# Side-chain swaps in a minibinder against an SRPBCC family protein

The target is an SRPBCC family protein from Chloroflexota, or possibly one domain of it. Its binding site draws on helices, strands and loops, and combines a hydrophobic surface rich in valine and methionine with polar and positively charged side chains.

Target sequence: MDTHLTGDYDIRRLPIVFDDVVVRQVNPEVMLPHHKESISINAPVKSVFAVMTDLDRWADWWPQIQNVRLPDGWTVNGPMSCRVMGVDLDGAVTIYDPDKELGFETNMPVGGRVLQHFTFTPENEGTRLTAEMDASGVGGMMFTRKRLLKELDRLKTNVESAETE

The starting binder is a helical protein of 71 residues: MKVEDRIWLLYTGQFLVNPDAEDEIDEFAIKNKGKSPKERLEKLLDFAEEVAKRTPGSSPLEDLIEIFRKN

Modelled complex:
């Protein structure tokens, strides 16, 4: 598979050209819209859910994010705004079921959408956290499996450290 | 094109031509997240140029950098 672009690029066409490059540069399986990962966290579900719903603590496990705001609180279909990698993004809360499920939708610059869904399941005295992500468009390509796994590991460390204090 | 759209395209373009640079891109973004959009774009153009120099097949990224530096 050849993964290079040729010819002159018009700034008005850059998103299309980069989307085409994404298809050629990355394995077609990376273009699939769905990722699902699970981790075990040695903390009660209420503790894990509390950390993930404390907006001031999001940067502790997702360091690329700033200024997460929910003007209408945890309201399904309520607006969400944040700043990711220095770029302002808009979205919405899609699921809020205390201690069970949490979901977000984020609109990407230059096109695309990312949907994230977290499920919290008791596992022994801890939690099994399952994260699902659907990413589309050129703008959504930065939301990778590798980045998701890093975020989950940081979350695990943060929650578990608080439990042992 | 908005400055923030240019920033996102440069992040995406670097990842597309060199997926192994993902950690460096993240570190750059974290280091610079408190700066103004214009300052971030200026620094990101320099950063992206360095990624392009070490990346085989980076013509799309090089072209993007050239376009954004001129406009």
């Amino acid at each position: 598979m050849d993964t290079h672009l040729t010819g002159d690029y018009d700034i008005r066409r850059l998103p299309i050209v980069f989307d085409d490059v994404v298809v050629r540069q990355v394995n077609p399986e990376v273009m699939l819209p769905h990722h699902k990962e699970s981790i075990s966290i040695n903390a009660p579900v209420k503790s894990v859910f509390a950390v993930m719903t404390d907006l001031d603590r999001w940067a502790d496990w997702w360091p690329q994010i700033q200024n997460v705001r929910l003007p209408d609180g945890w309201t399904v279909n309520g607006p969400m705004s944040c700043r990711v990698m220095g770029v302002d993004l808009d979205g919405a809360v899609t699921i809020y079921d205390p201690d069970k499920e949490l979901g977000f939708e984020t609109n990407m610059p230059v096109g695309g959408r990312v949907l994230q869904h977290f499920t919290f399941t008791p596992e022994n005295e801890g939690t099994r956290l399952t994260a699902e992500m659907d990413a589309s468009g050129v703008g959504g390509m930065m939301f990778t499996r590798k980045r998701l796994l890093k975020e989950l590991d940081r979350l695990k460390t943060n929650v578990e450290s608080a439990e042992t204090e | 094109m908005k400055v923030e759209d240019r920033i996102w395209l440069l992040y995406t373009g670097q990842f597309l031509v060199n997926p192994d640079a993902e950690d460096e891109i993240d570190e750059f973004a974290i280091k610079n997240k408190g700066k103004s959009p214009k300052e971030r774009l200026e620094k990101l153009l320099d950063f992206a140029e360095e990624v392009a120099k070490r990346t085989p097949g980076s013509s799309p990224l090089e072209d993007l950098i050239e376009i954004f530096r001129k406009n």

The binder's first helix lies against target Met85, Val87, Val110 and Met142. Its second helix faces target Gln64, Lys146, Arg147 and Lys150.

No binder here has been made or tested; all structures and binding effects are predictions. Each mutant is built from, and compared with, the best design so far, called the incumbent.

## Ile7Trp + Leu9Ile + Glu22Tyr + Arg40Glu

Binder Ile7 and Leu9 rest on target Val87 and Val110, respectively. Binder Glu22 hydrogen-bonds to target Thr144 and forms a salt bridge with Arg147, while binder Arg40 bonds to the backbone of target Gly86, close to Arg83.

With these swaps applied, binding is predicted to be reduced. No reliable bound structure emerges. Losing the salt bridge or crowding the interface with aromatic rings could be responsible.

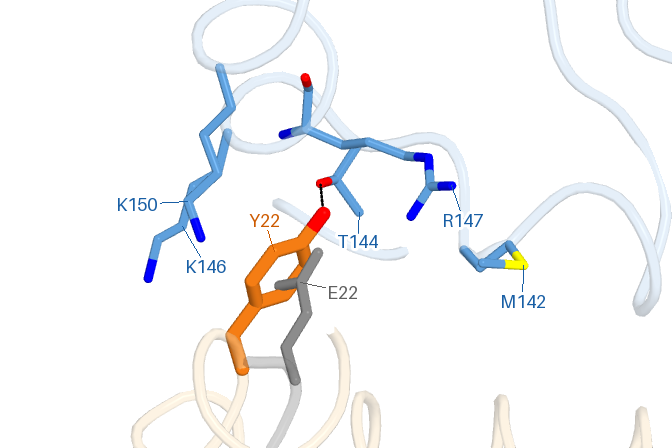
Glu22Tyr near target Thr144, Lys146 and Arg147, with the old side chain gray, the new one orange and target residues blue. Each close-up shows one of several predicted models, with close polar atoms joined by dashes; the text follows the consensus of the predictions, so the two can differ.

## Tyr11Met

Tyr11, in the binder's first helix, leans on target Met85.

Under Tyr11Met, the modelled interface becomes neither stronger nor weaker, and the incumbent stays. Methionine also reaches Met85, suggesting that a flexible hydrophobic chain can stand in for the ring.

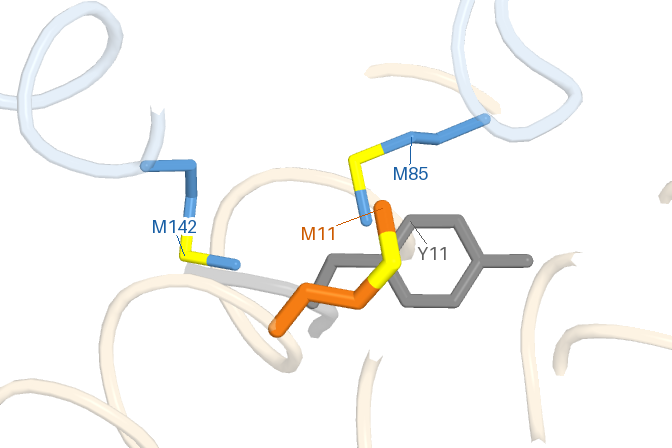
Tyr11Met beside target Met85 and Met142.

## Met1Asp + Glu4Pro + Leu16Glu + Leu64Tyr

Binder Met1 grazes target Ile11, and binder Glu4 pairs with target Arg83 while touching Val87. Binder Leu16 meets target Phe18 and Val22, and binder Leu64 meets target Leu14.

Put simply, these swaps are expected to make the binder stick less tightly. Its placement becomes uncertain. Proline may disturb the first helix, and glutamate at position 16 would put a charge against hydrophobic neighbors.

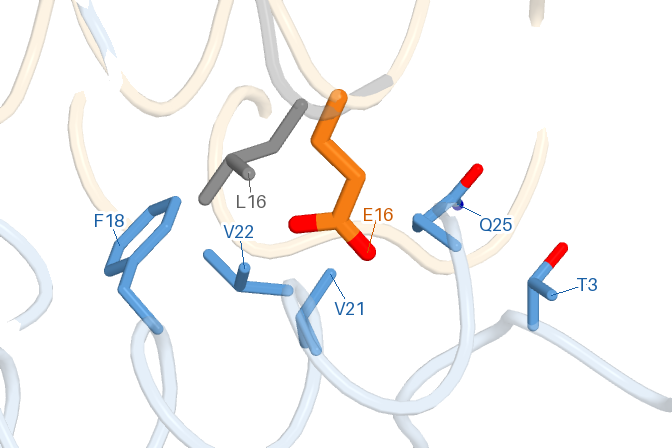
Leu16Glu laid onto the incumbent's pose, near target Phe18, Val21 and Val22.

## Asp23Glu + Lys33Val

Binder Asp23 forms salt bridges with target Lys146 and Lys150. Binder Lys33 hydrogen-bonds to the backbone of target Pro63 and lies against Gln66.

Predicted binding with this pair holds, and neither swap is kept. Glu23 retains the Lys150 bridge, Val33 only skims the target, and binder Asp26 settles against target Gln64. The lost contacts may be dispensable, or offset by that gain.

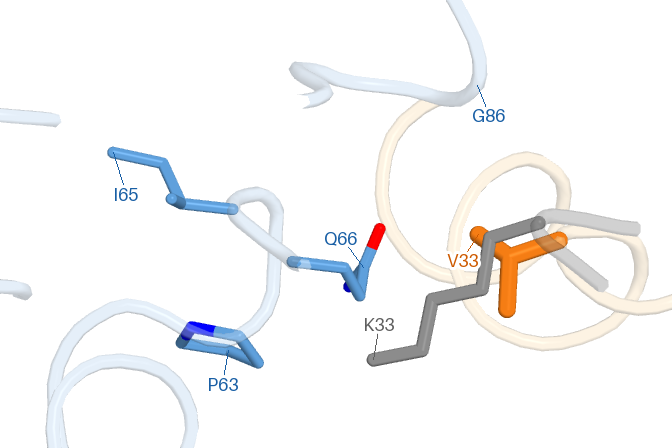
Lys33Val near target Pro63, Gln66 and Gly86.

## Tyr11Ile + Ile30Asn

Binder Tyr11 contacts target Met85, and binder Ile30 covers target Pro63 and Gln64.

Against the incumbent, this mutant is predicted to lose on binding. It has no dependable bound arrangement. Branched isoleucine may fit position 11 less well than tyrosine or methionine, or polar asparagine may spoil the packing at Pro63.

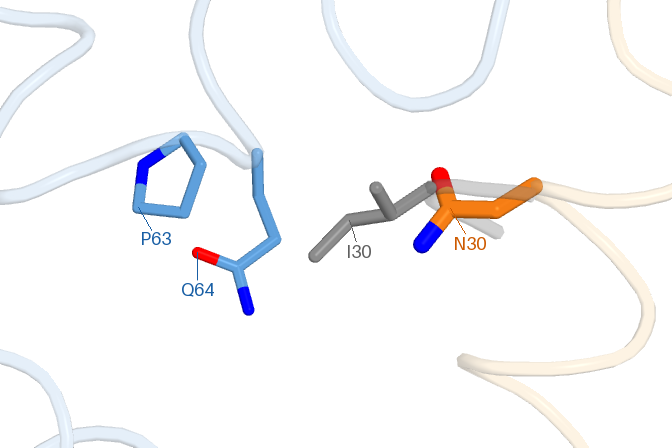
Ile30Asn beside target Pro63 and Gln64.

## Phe15Val

The ring of Phe15, in the binder's first helix, rests against target Met142 and Thr144.

With Phe15Val applied, computed binding is maintained, and the incumbent stands. Valine makes only glancing contact, and the binder shifts: its Tyr11 gains target Met142, while its Leu9 and Lys33 lose their packing against target Val110 and Gln66. The ring appears replaceable.

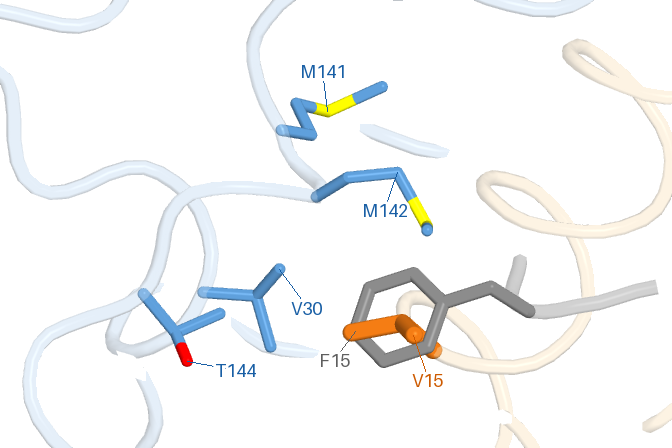
Phe15Val near target Met141, Met142 and Thr144.

## Trp8Gln + Glu22Asp + Ala29Ile + Ile67Met

Binder Trp8 nestles among target Val84, Val87, Pro109 and Phe143 and hydrogen-bonds to the backbone of Gly139. Binder Glu22 engages target Thr144 and Arg147, while binder Ala29 and Ile67 touch target Met85 and Tyr9, respectively.

Under these swaps, the interface is expected to become weaker. The complex cannot be modelled with confidence. Removing the large, well-surrounded tryptophan is a plausible cause, though a shorter acid at 22 or added bulk at 29 could contribute.

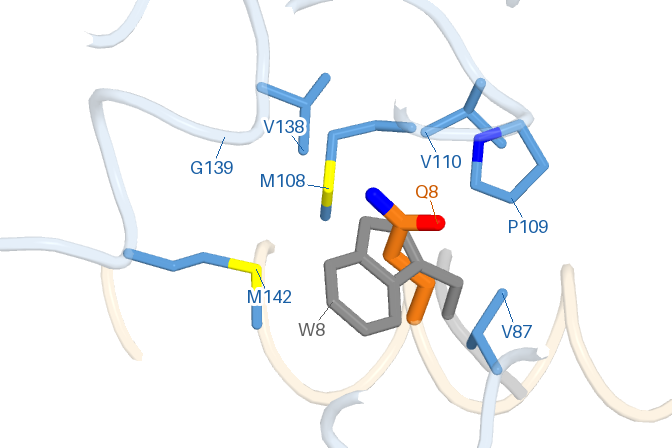
Trp8Gln among target Val87, Pro109, Gly139 and Met142.

## Phe15Glu

This swap puts an acid in place of binder Phe15, whose ring contacts target Met142 and Thr144.

Predicted binding with Phe15Glu improves greatly, and the mutant becomes the incumbent. Glutamate preserves that packing and adds a salt bridge to target Arg147. Nearby, binder Tyr11 reaches target Met142, binder Glu22 bonds to the backbone of Arg147, and binder Asp26 pairs with target Lys150.

Since valine here made little difference, the benefit probably comes from the charge more than from removing the ring. Glutamate suits a boundary between hydrophobic and basic surfaces, because its methylene groups can pack while its carboxylate reaches a positive partner.

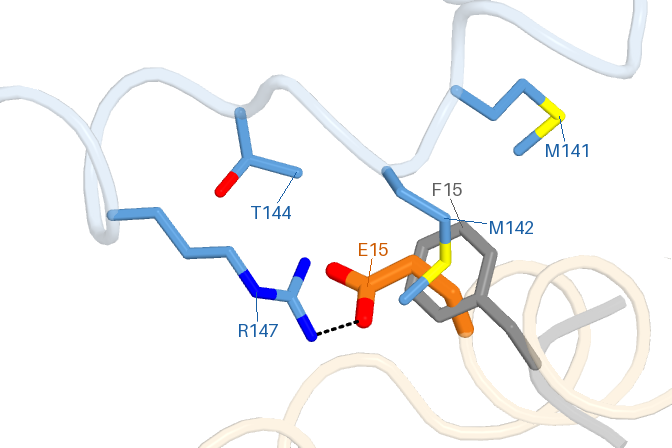
Phe15Glu near target Met142, Thr144 and Arg147.

## Glu22Thr

In the incumbent, binder Glu22 lies against target Thr144, Lys146 and Arg147. It hydrogen-bonds to Thr144 and the Arg147 backbone, and pairs with that arginine's charge.

Put simply, Glu22Thr makes the modelled binder stick less tightly. Threonine keeps only the packing against Arg147. The binder shifts, gaining polar contacts with target Lys146 but losing first-helix contacts with target Val87, Val138 and Met142. A short, neutral side chain apparently cannot anchor this region as glutamate does.

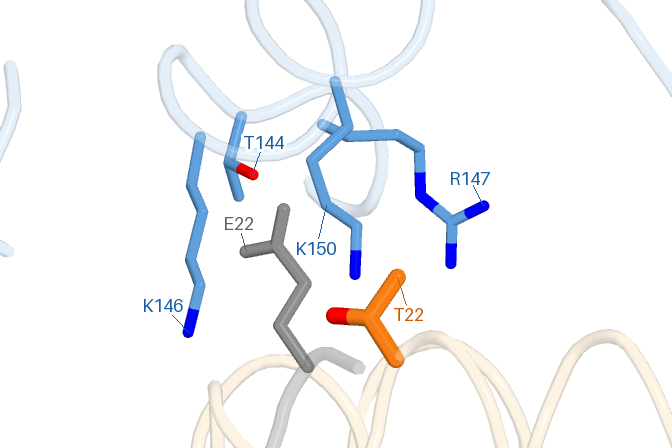
Glu22Thr near target Thr144, Lys146 and Arg147.

## Ile25Leu + Asp26Asn

Binder Ile25 only brushes target Met85, Met142 and Arg147. Its neighbor Asp26 hydrogen-bonds to target Gln64 and forms salt bridges with Arg147 and Lys150.

Against the incumbent, this pair is predicted to lose heavily. No trustworthy placement is found. Asparagine resembles aspartate in size but is neutral, so lost charge pairing is the likeliest explanation, although the leucine's effect is not separated out.

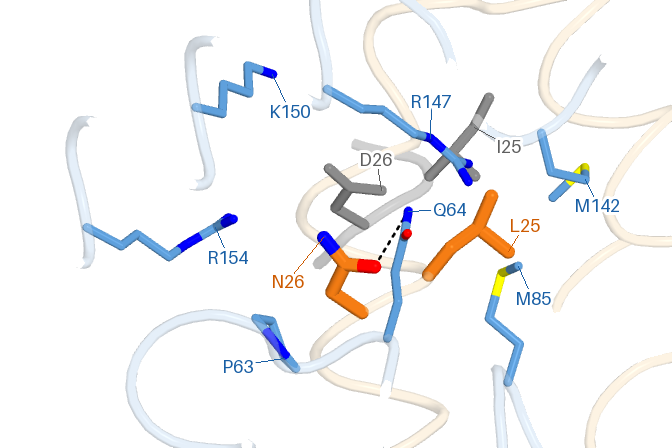
Asp26Asn and Ile25Leu near target Gln64, Met85, Arg147 and Lys150.

## Thr12Val + Lys33Gln + Glu50Lys + Glu62Ile

Binder Thr12 sits against target Val138 and Met142, and binder Lys33 contacts target Pro63 and Gln66. Binder Glu50 and Glu62 have no lasting contact with the target.

With these swaps applied, predicted binding is enhanced, and all are carried forward. Val12 meets target Met141 and Met142, Gln33 preserves the lysine's contacts, and Lys50 and Ile62 stay off the interface. The backbone of binder Gly57 gains a bond to target Gln25, while binder Glu22 loses its packing against Thr144 and binder Asp26 its bridge to Lys150.

Trading threonine's hydroxyl for a methyl plausibly suits the methionines, but no single swap can be credited.

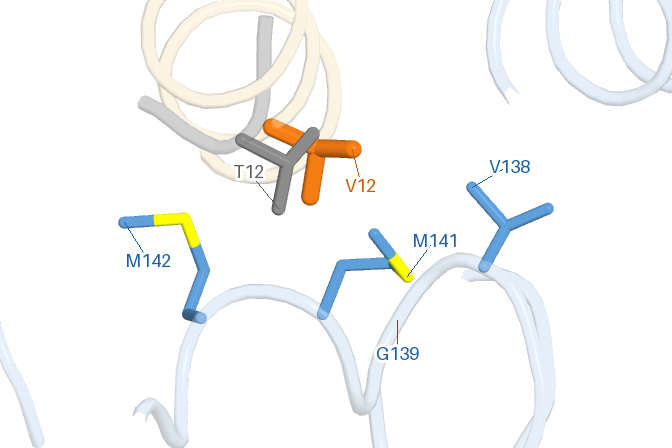
Thr12Val among target Val138, Met141 and Met142.

## Asp5Glu + Glu15Asp + Leu16Gly + Asp63Phe

Binder Asp5 touches target Val110, and binder Glu15 bridges to target Arg147. Binder Leu16 contacts target Phe18, Val22 and Met141, whereas binder Asp63 has no regular partner on the target.

Under these swaps, the computed interface becomes much weaker. The binding geometry is unresolved. Aspartate may be too short to reach Arg147, and glycine both removes hydrophobic packing and tends to destabilize helices.

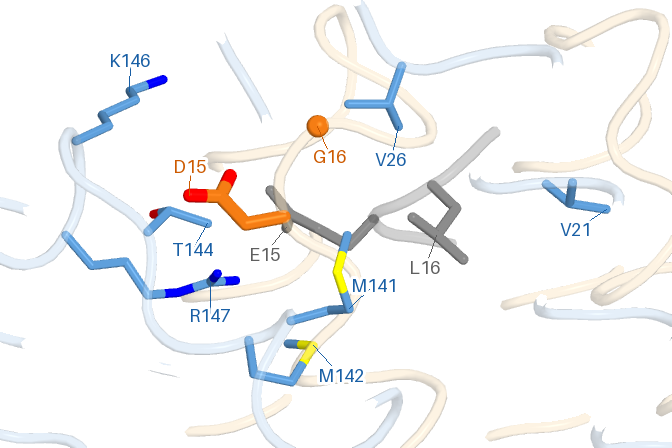
Glu15Asp and Leu16Gly laid onto the incumbent's pose, near target Met141, Met142 and Arg147.

## Glu4Lys + Arg40Trp

Binder Glu4 pairs with target Arg83 and touches Val87, but lies near the like-charged Asp88. Binder Arg40, in the third helix, bonds to the backbone of target Gly86, with its positive charge close to Arg83.

Put simply, this pair is predicted to make the binder stick more tightly, and it becomes the incumbent. Lys4 still touches Val87, and Trp40 lies against target Met85 and Gly86. Binder Asp5 and Tyr11 gain bonds to the target backbone at Val110 and Met85, and the Asp26 bridge to Lys150 returns, though some other contacts lapse. Relief of charge repulsion at either position may outweigh the lost Arg83 salt bridge.

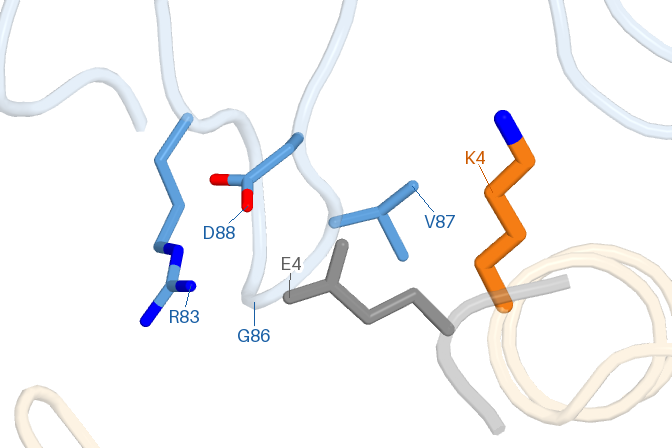
Glu4Lys near target Arg83, Val87 and Asp88.

## Pro60Gly

Pro60, in the binder's fourth helix, rests on target Val21.

Modelled binding with Pro60Gly holds, so proline stays. Glycine makes no persistent contact, while binder Glu15 gains packing against target Met142 and the backbone of binder Lys35 bonds to target Arg83. The proline's contact seems minor or easily compensated.

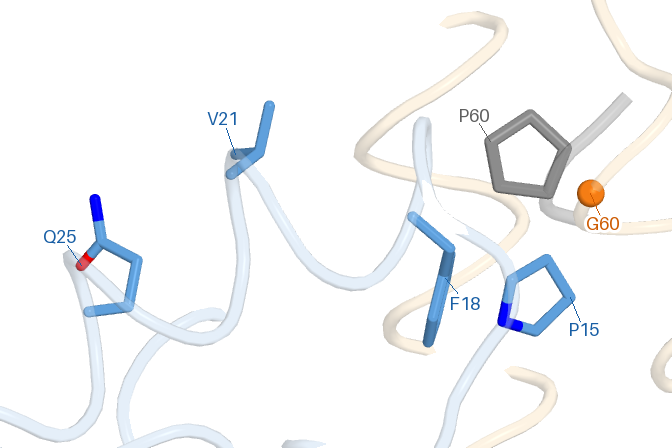
Pro60Gly near target Phe18, Val21 and Gln25.

## Lys4Gly + Trp40Leu

Binder Lys4 lies against target Val87, and binder Trp40 covers target Met85 and Gly86.

Against the incumbent, this mutant is predicted to win on binding, and it takes over. Gly4 scarcely reaches Val87, and Leu40 keeps only Gly86. The binder shifts, bringing its Ile30 against target Gln64 and its Gln33 against target Gln64 and Met85, while its Asp5 loses the bond to Val110.

Smaller side chains may let the second helix settle more closely, though the local contacts alone do not explain the gain. Neither lysine nor tryptophan appears necessary, which fits the idea that their earlier benefit came from removing repulsion.

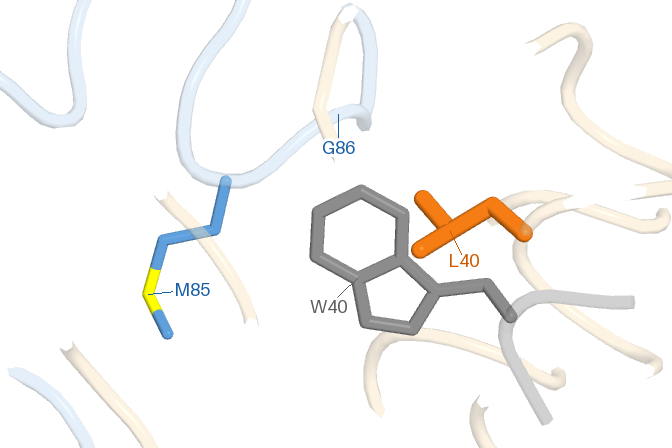
Trp40Leu beside target Met85 and Gly86.

## Glu15Met + Glu22Gln + Ser59Thr + Phe68Gln

Binder Glu15 and Glu22 both form salt bridges with target Arg147, and Glu22 also bonds to target Thr144. Binder Ser59 and Phe68 make no consistent target contact in the incumbent.

With these swaps applied, predicted binding is sharply reduced. No convincing complex results. Neutralizing the glutamates around Arg147 is the probable cause, since methionine and glutamine offer similar length without the charge.

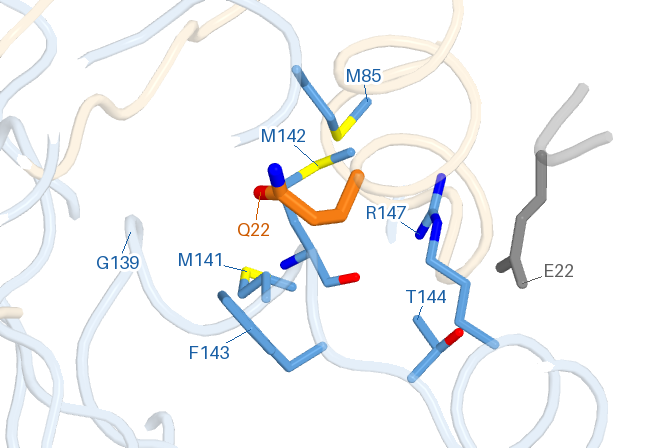
Glu22Gln laid onto the incumbent's pose, near target Met142, Thr144 and Arg147.

## The final design

The best design overall is the incumbent produced by Lys4Gly + Trp40Leu. Relative to the start, it carries Glu4Gly + Thr12Val + Phe15Glu + Lys33Gln + Arg40Leu + Glu50Lys + Glu62Ile. Its predicted binding is far better, and its interface is modelled with confidence.

Final sequence: MKVGDRIWLLYVGQELVNPDAEDEIDEFAIKNQGKSPKELLEKLLDFAEKVAKRTPGSSPLIDLIEIFRKN

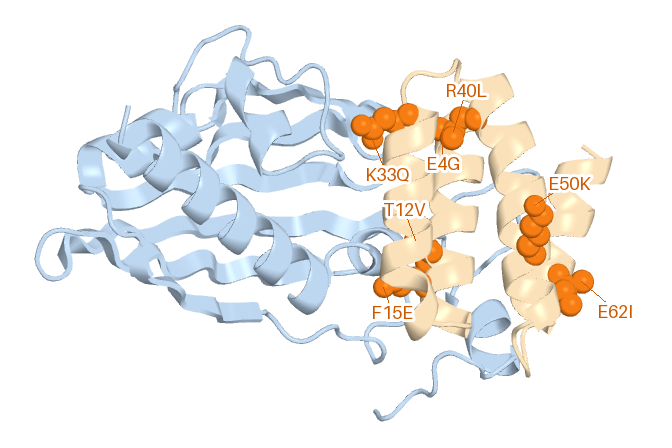
The whole final complex, with the target pale blue, the binder pale orange and side chains that differ from the start as orange spheres.

## What this target wants from a binder

The predictions favor a cluster of acids facing target Lys146, Arg147 and Lys150. Binder Glu15 and Glu22 have the clearest support, each from a single swap. Asp26 appears important too, and position 23 seems to accept either acid.

Beside that cluster, the models favor hydrophobic packing, with binder Trp8 seated among target Val84, Val87, Pro109 and Phe143. Tyrosine or methionine at binder position 11 covers target Met85, binder Val12 meets target Met142, and binder Ile30 covers target Pro63. Lysine or glutamine at 33 can bond to the target backbone. Near target Arg83 and Asp88, the best result has glycine at binder position 4 and leucine at 40. Most of these preferences rest on combined swaps and are less certain.

The predictions argue against neutralizing or shortening the acids around Arg147. More tentatively, they discourage stripping hydrophobic side chains from binder positions 8, 16 and 30, or placing like charges beside target Arg83 and Asp88.